# Side-chain preferences at a minibinder interface with cytidine deaminase

The surface covered by the binder on this Eubacteriales cytidine deaminase was formed from several loops and adjoining stretches of helix, with aromatic side chains lying among small and polar ones. The binder was a 71-residue miniprotein with three helices.

Target sequence: MITDEALIEQARQAMTNAYVPYSKFHVGAALLTKTGKVYTGCNVEIASFGATNCAERTAVWKAVSEEGRLEIEKIAIVSDDPGYIYPCGICRQVLAEFADDEMQIIATNKSGEYRVVRFGDILPNAFRSF

Starting binder sequence: HHHHHHKLTDEEWEILLERLERLMRKMGPSPYPGLAEGFLDYFVDKLGSAEAVAEYLDAMYENPDLYVLPQ

In silico complex, binder last:
Amino acid sequence: MITDEALIEQARQAMTNAYVPYSKFHVGAALLTKTGKVYTGCNVEIASFGATNCAERTAVWKAVSEEGRLEIEKIAIVSDDPGYIYPCGICRQVLAEFADDEMQIIATNKSGEYRVVRFGDILPNAFRSF
Amino acid sequence: HHHHHHKLTDEEWEILLERLERLMRKMGPSPYPGLAEGFLDYFVDKLGSAEAVAEYLDAMYENPDLYVLPQ
């Protein structure tokens, strides 16, 4: 079973490939599936802004493209930010498609520290289907 | 804690950052603070003033199909 630290390291390696000519801000992600597989992603910025892809969506697209089905156990997100960051907006909604409220988010800071939070607890105003 | 673009007052920066974060929630990547600030720096660099940036962000918000990031 991969450790949280090892999953973070894979996210950091993916971050080095980010295509960020506009923001210059790098993000990496590594998700662990409930089947024990790891998929990584980095952010890819496009001038047609709606086509810009976040690191976590990149990881999700790869996982679905390889496995056809996806259930996310945990996801690590790393970035240039000095503090802890959490997905929101469209990127949160993409994760919500493939995860329940118990999915773990490993949020990191630039100091090498990290914390684990429950997906259901971030941004409680996230869009929900009823 | 963040570096601001020297062409803007702190108040202009915060107002525009909030507008940009709203645009990002609508159509872009998660508005991580540093990511949003990086994009805002880019807008200011290309457009030159708070007024020009505000107009462009509003146009993108209203008509996302018609606008790209400023060149």

Each mutant was made from the best design so far and compared with it. All structures and outcomes were computed, and remain plausible predictions untested by experiment.

## The first helix, its adjoining loop and the tail

The first mutant combined M27V and Y32H. Binder Met27, in the first helix, had rested on target Phe49, while the loop residue Tyr32 had touched target Val27, Ile85, Tyr86 and Pro87 and hydrogen-bonded to Glu56. Computed binding went up, and both swaps were kept. The valine only grazed target Phe49 and Gly50, the histidine met Ile85 and Cys88, and nearby binder residues lost contacts with Cys54 and Cys88. These sparser contacts did not explain the gain, and neither swap could be credited alone.

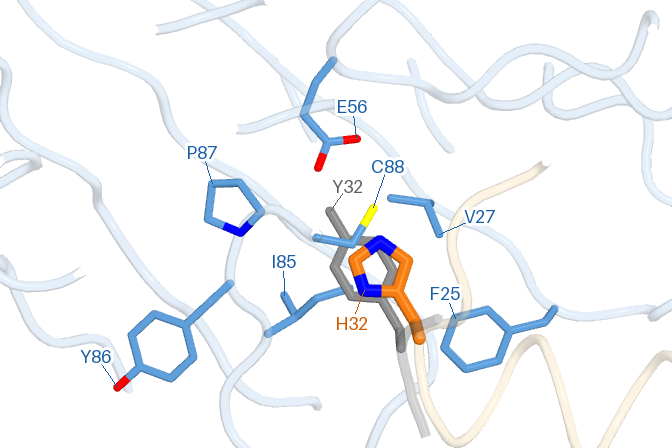
Y32H, with the old side chain in gray, the new in orange, and target residues including Glu56, Ile85 and Cys88 in blue. Dashes in these pictures mark polar contacts in a single prediction; a bond that most other predictions lack is treated as absent in the text.

In the binder's tail, V68G removed a side chain that lay against target Ala47. The mutant ranked far lower and could not be placed reliably on the target. Glycine probably both sacrificed the contact and loosened the tail.

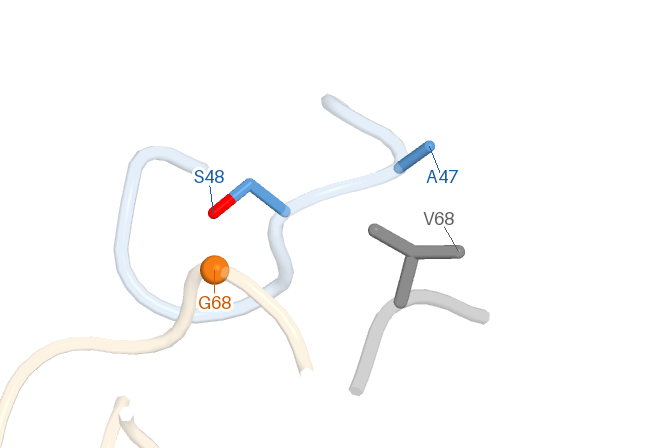
V68G, superimposed on the earlier design's pose, beside target Ala47 and Ser48.

L23F enlarged a first-helix leucine that touched target Phe49. This swap was computed to be unfavorable. The new ring still met Phe49, as binder Val27 now did, while target Cys88 exchanged its contact with binder His32 for one with Pro31. The extra bulk may have shifted how the binder sat.

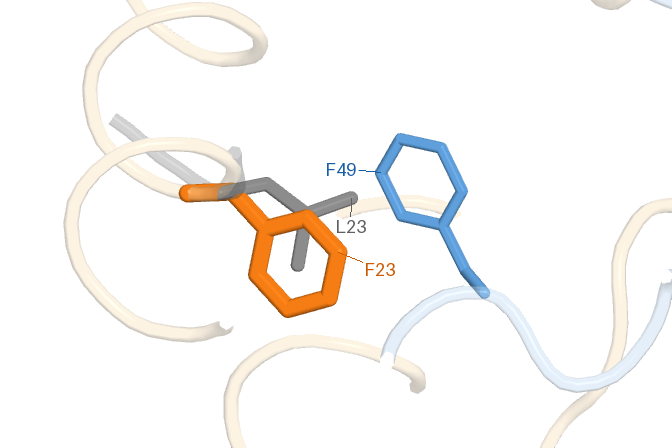
L23F beside target Phe49.

L69F altered a tail leucine that nestled among target Tyr22, Ala47 and Phe49 and shared a backbone hydrogen bond with Ala47. Computed binding fell sharply. Phenylalanine preserved these interactions and also reached target Ile46, so the contacts gave no clear cause, although the ring may have crowded the site.

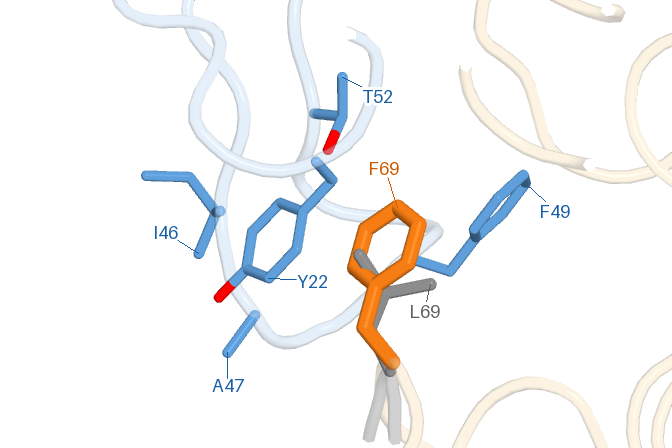
L69F among target Tyr22, Ile46, Ala47 and Phe49.

M24E replaced a first-helix methionine that also lay against target Phe49. The mutant ranked far lower. Glutamate stayed against the ring, while binder His32 left target Cys88 and hydrogen-bonded to the Tyr86 backbone. Shielding a charge from water against a nonpolar surface was the likely cost.

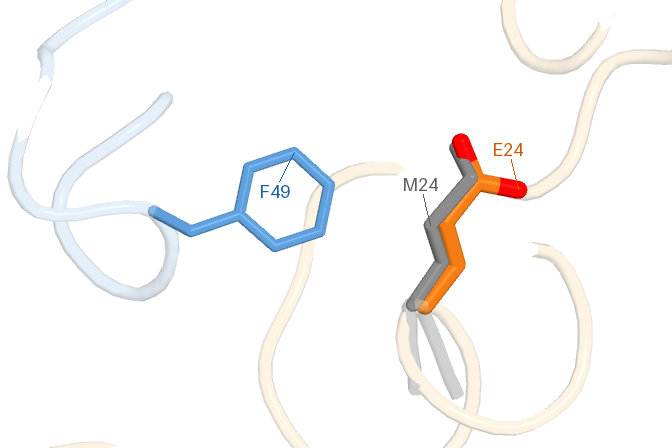
M24E beside target Phe49.

Just beyond that helix, G28P changed a loop glycine that only brushed target Phe49. It was computed to be strongly unfavorable, even though proline reached target Ile90 and binder Val68 gained contact with Ser48. The loop may have needed backbone angles that proline cannot adopt.

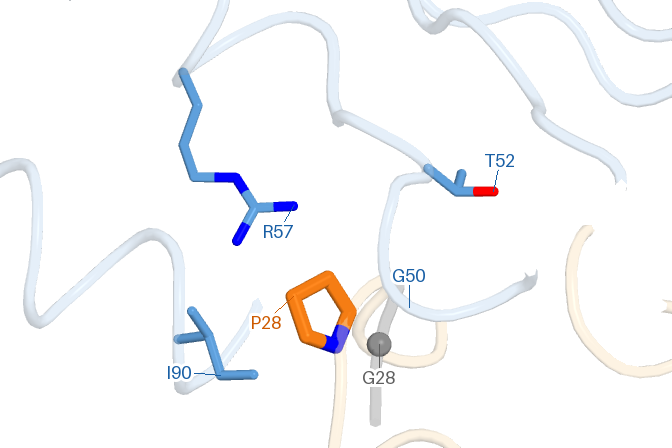
G28P near target Gly50, Thr52, Arg57 and Ile90.

## The aromatic patch at target Tyr22 and Phe49

The next mutant paired F39I with L69D. Binder Phe39, in the second helix, had spanned target Tyr22, Ser23, Glu45 and Phe49, and binder Leu69 had touched both of those rings and Ala47. Computed binding dropped steeply, and no dependable bound arrangement emerged. A charge at the leucine's nonpolar site was a plausible cause, but this mutant could not separate the swaps.

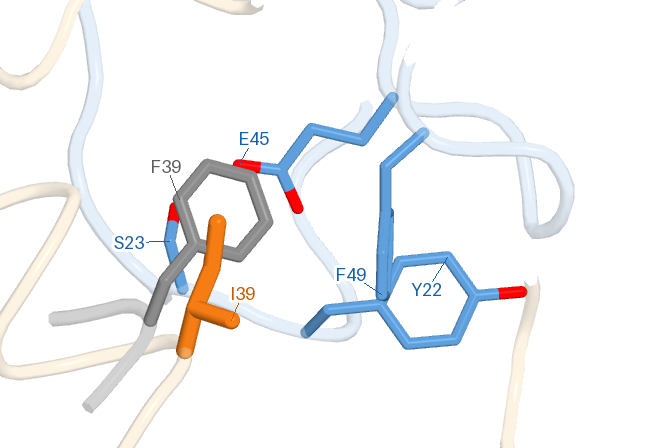
F39I, from the mutant also carrying L69D, with target Tyr22, Ser23, Glu45 and Phe49.

F39I was then combined with Q71V, which changed a terminal glutamine that skimmed target Tyr22 and Ala47. This mutant ranked lower. Isoleucine kept the phenylalanine's partners except Glu45, the valine made no lasting contact, and binder Leu23 and Met60 came away from target Phe49. The larger ring may have organized this cluster, although Q71V could also have contributed.

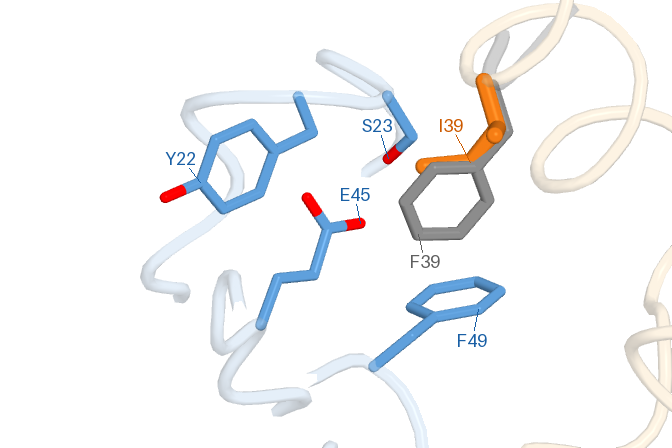
F39I, from the mutant also carrying Q71V, with target Tyr22, Ser23, Glu45 and Phe49.

L69Y put tyrosine in place of the tail leucine between target Tyr22, Ala47 and Phe49. The swap was computed to be highly unfavorable and left the binder's position uncertain. Together with L69F, it suggested that this site accommodated a branched aliphatic side chain more readily than a ring.

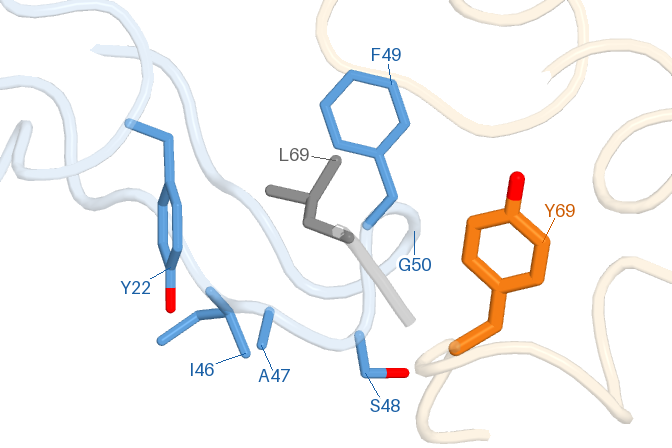
L69Y, superimposed on the earlier design's pose, among target Tyr22, Ile46, Ala47 and Phe49.

L23E introduced glutamate where the first-helix leucine met target Phe49. Computed binding went down greatly, with no trustworthy placement on the target. As with M24E, a carboxylate was probably a poor substitute for hydrocarbon beside the ring.

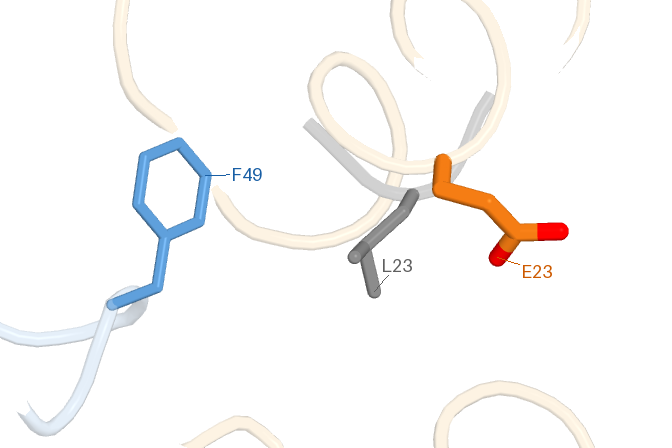
L23E beside target Phe49.

## The interface rim and the approach to the second helix

H32L replaced the binder's loop histidine, which touched target Ile85 and Cys88. The ranking was essentially unchanged, and histidine was retained. Leucine made only glancing contact with target Val27, Ile85, Tyr86 and Cys88, suggesting that close packing here contributed little at this stage.

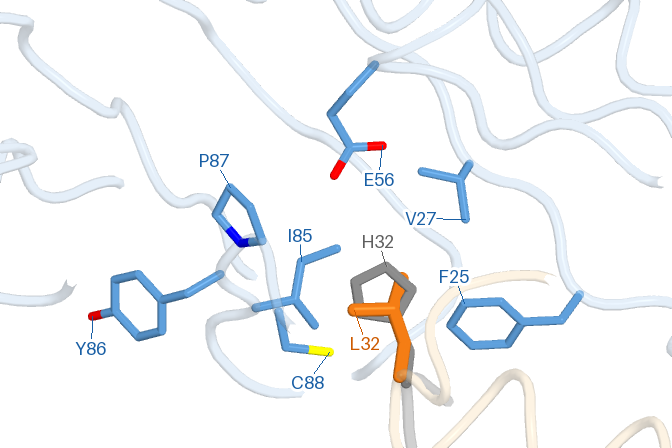
H32L near target Val27, Ile85, Tyr86 and Cys88.

H2M and G38T were made together. Binder His2 had no persistent partner on the target, and Gly38, in the second helix, lightly touched target Tyr22 and Ser23. The mutant ranked far lower. Methionine remained unengaged, whereas threonine pressed against target Ser23 and Phe25. Crowding there, or a branched residue destabilizing the helix, could have been responsible, but neither swap was tested alone.

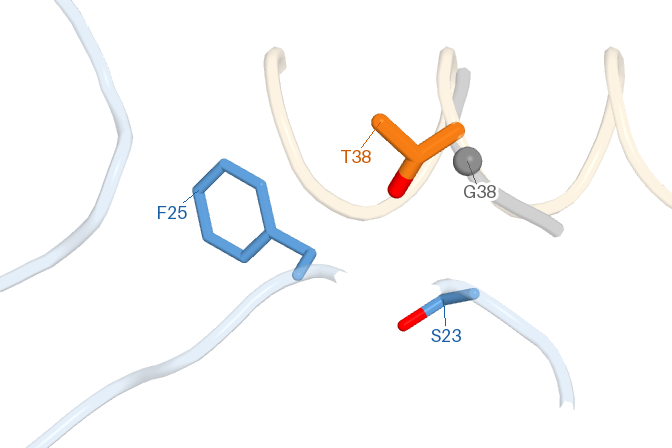
G38T beside target Ser23 and Phe25.

Another pair joined L20I, at a first-helix leucine that grazed target Phe49, with Q71V, at the glutamine near target Tyr22 and Ala47. Computed binding fell substantially. Neither new side chain held a contact with the target, and binder His32 parted from Cys88. These small changes neither explained so large a drop nor identified the swap responsible.

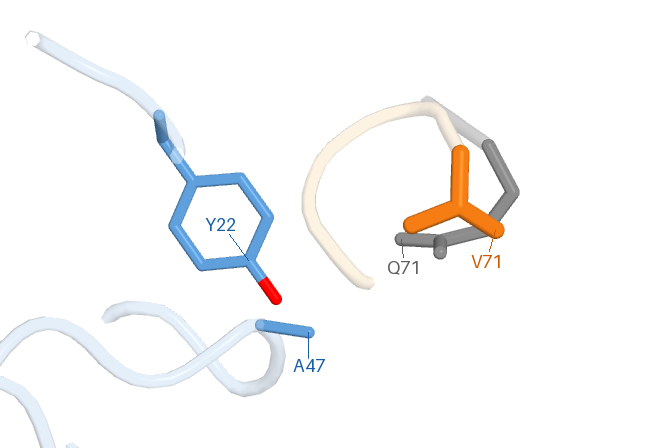
Q71V near target Tyr22 and Ala47.

Early in the second helix, G34M added a side chain where glycine had scarcely reached target Phe25. The swap was computed to be favorable and was carried forward. Methionine lay across target Phe25, Asp81 and Pro82. Binder His32 left Cys88 for Phe25 and Asp81, hydrogen-bonding to the latter. The flexible, nonpolar side chain probably filled unused space and may have helped reposition the histidine.

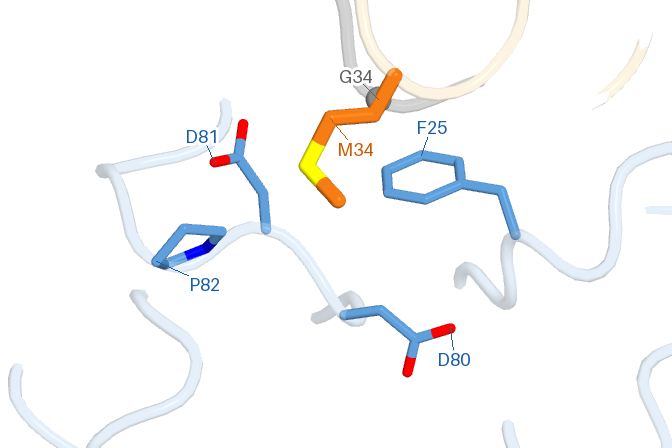
G34M with target Phe25, Asp80, Asp81 and Pro82.

P29I exchanged a loop proline that rested on target Phe49 and Thr52. The mutant ranked higher and became the best design so far. Isoleucine kept both partners, binder Val27 settled against target Gly50, and the backbone of binder Gly28 hydrogen-bonded to target Arg57, although His32 lost its contact with target Ile85. Releasing the proline constraint may have let the loop fit more closely.

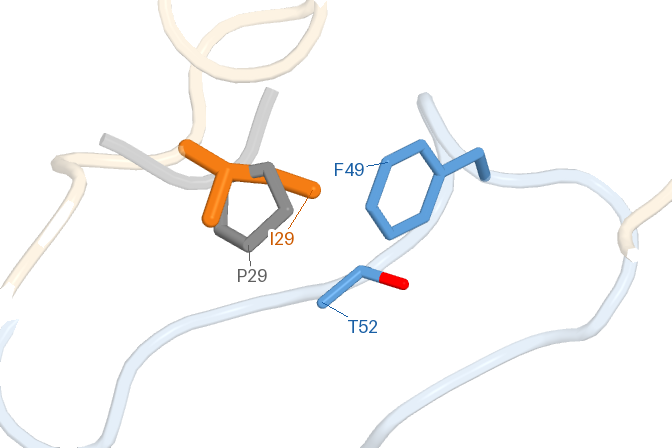
P29I beside target Phe49 and Thr52.

L35P changed a second-helix leucine lying against target Phe25. Computed binding went down sharply. Proline still touched that ring, but binder His32 no longer did. Being shorter and lacking a backbone amide hydrogen, proline may have covered the ring less well or distorted the start of the helix.

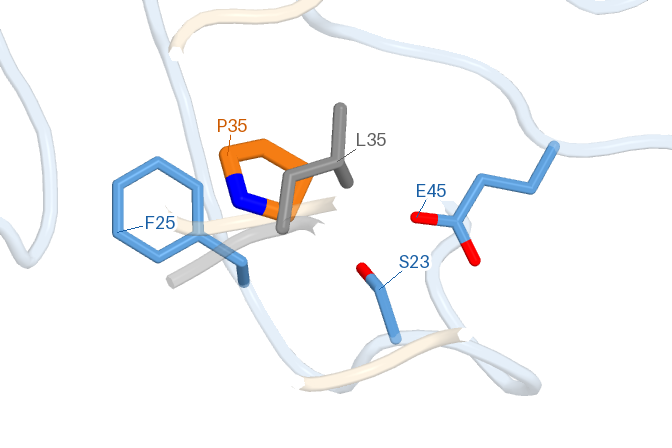
L35P near target Ser23, Phe25 and Glu45.

R25L replaced a first-helix arginine that had no sustained contact with the target. Computed binding stayed about level, and the swap was not kept. Leucine likewise found no partner, although binder His32 regained contact with target Ile85. The position appeared to matter little to the interface.

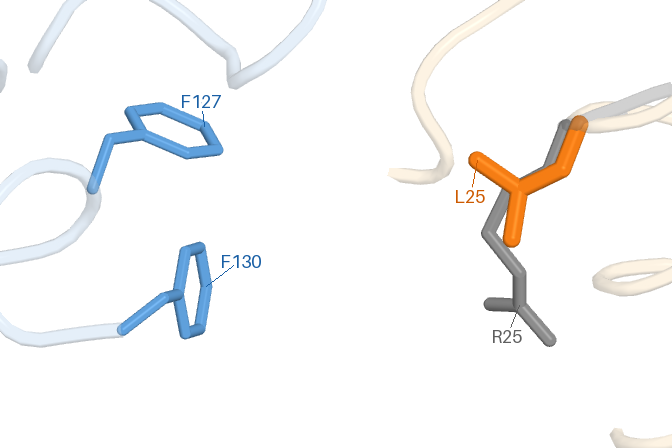
R25L with target Phe127 and Phe130.

## The interface as a whole

The best design overall carried M27V, P29I, Y32H and G34M. It ranked far higher than the starting binder, and its interface was predicted with confidence.

Final binder sequence: HHHHHHKLTDEEWEILLERLERLMRKVGISPHPMLAEGFLDYFVDKLGSAEAVAEYLDAMYENPDLYVLPQ

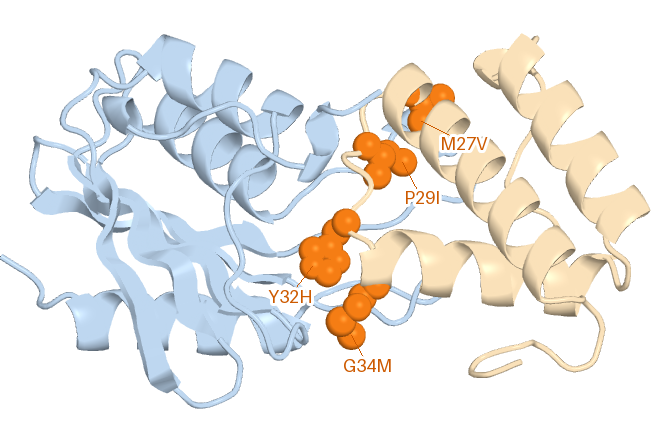
The final complex, with the target in pale blue, the binder in pale orange, and the side chains changed by M27V, P29I, Y32H and G34M as orange spheres.

The predictions favored a nonpolar enclosure around target Phe49, built from binder Leu23, Met24, Val27, Ile29, Phe39, Met60 and Leu69. Leucine was preferred to the aromatic residues tried at positions 23 and 69, whereas a ring appeared useful at 39, on the evidence of paired swaps. In the tail, Val68 and Leu69 held target Ala47, with Leu69 adding a backbone hydrogen bond and joining Phe39 and Tyr42 against target Tyr22.

Around target Phe25, the predictions favored a long nonpolar side chain at binder position 34 and leucine at 35. The binder's loop did best with isoleucine at 29 and glycine at 28, whose backbone bonded to target Arg57. Binder His32 bonded to target Asp81, although leucine had served about equally well before that bond formed. The changes to avoid were negative charges against target Phe49, glycine at binder position 68, proline at 28 or 35 and, less certainly, added bulk at 38.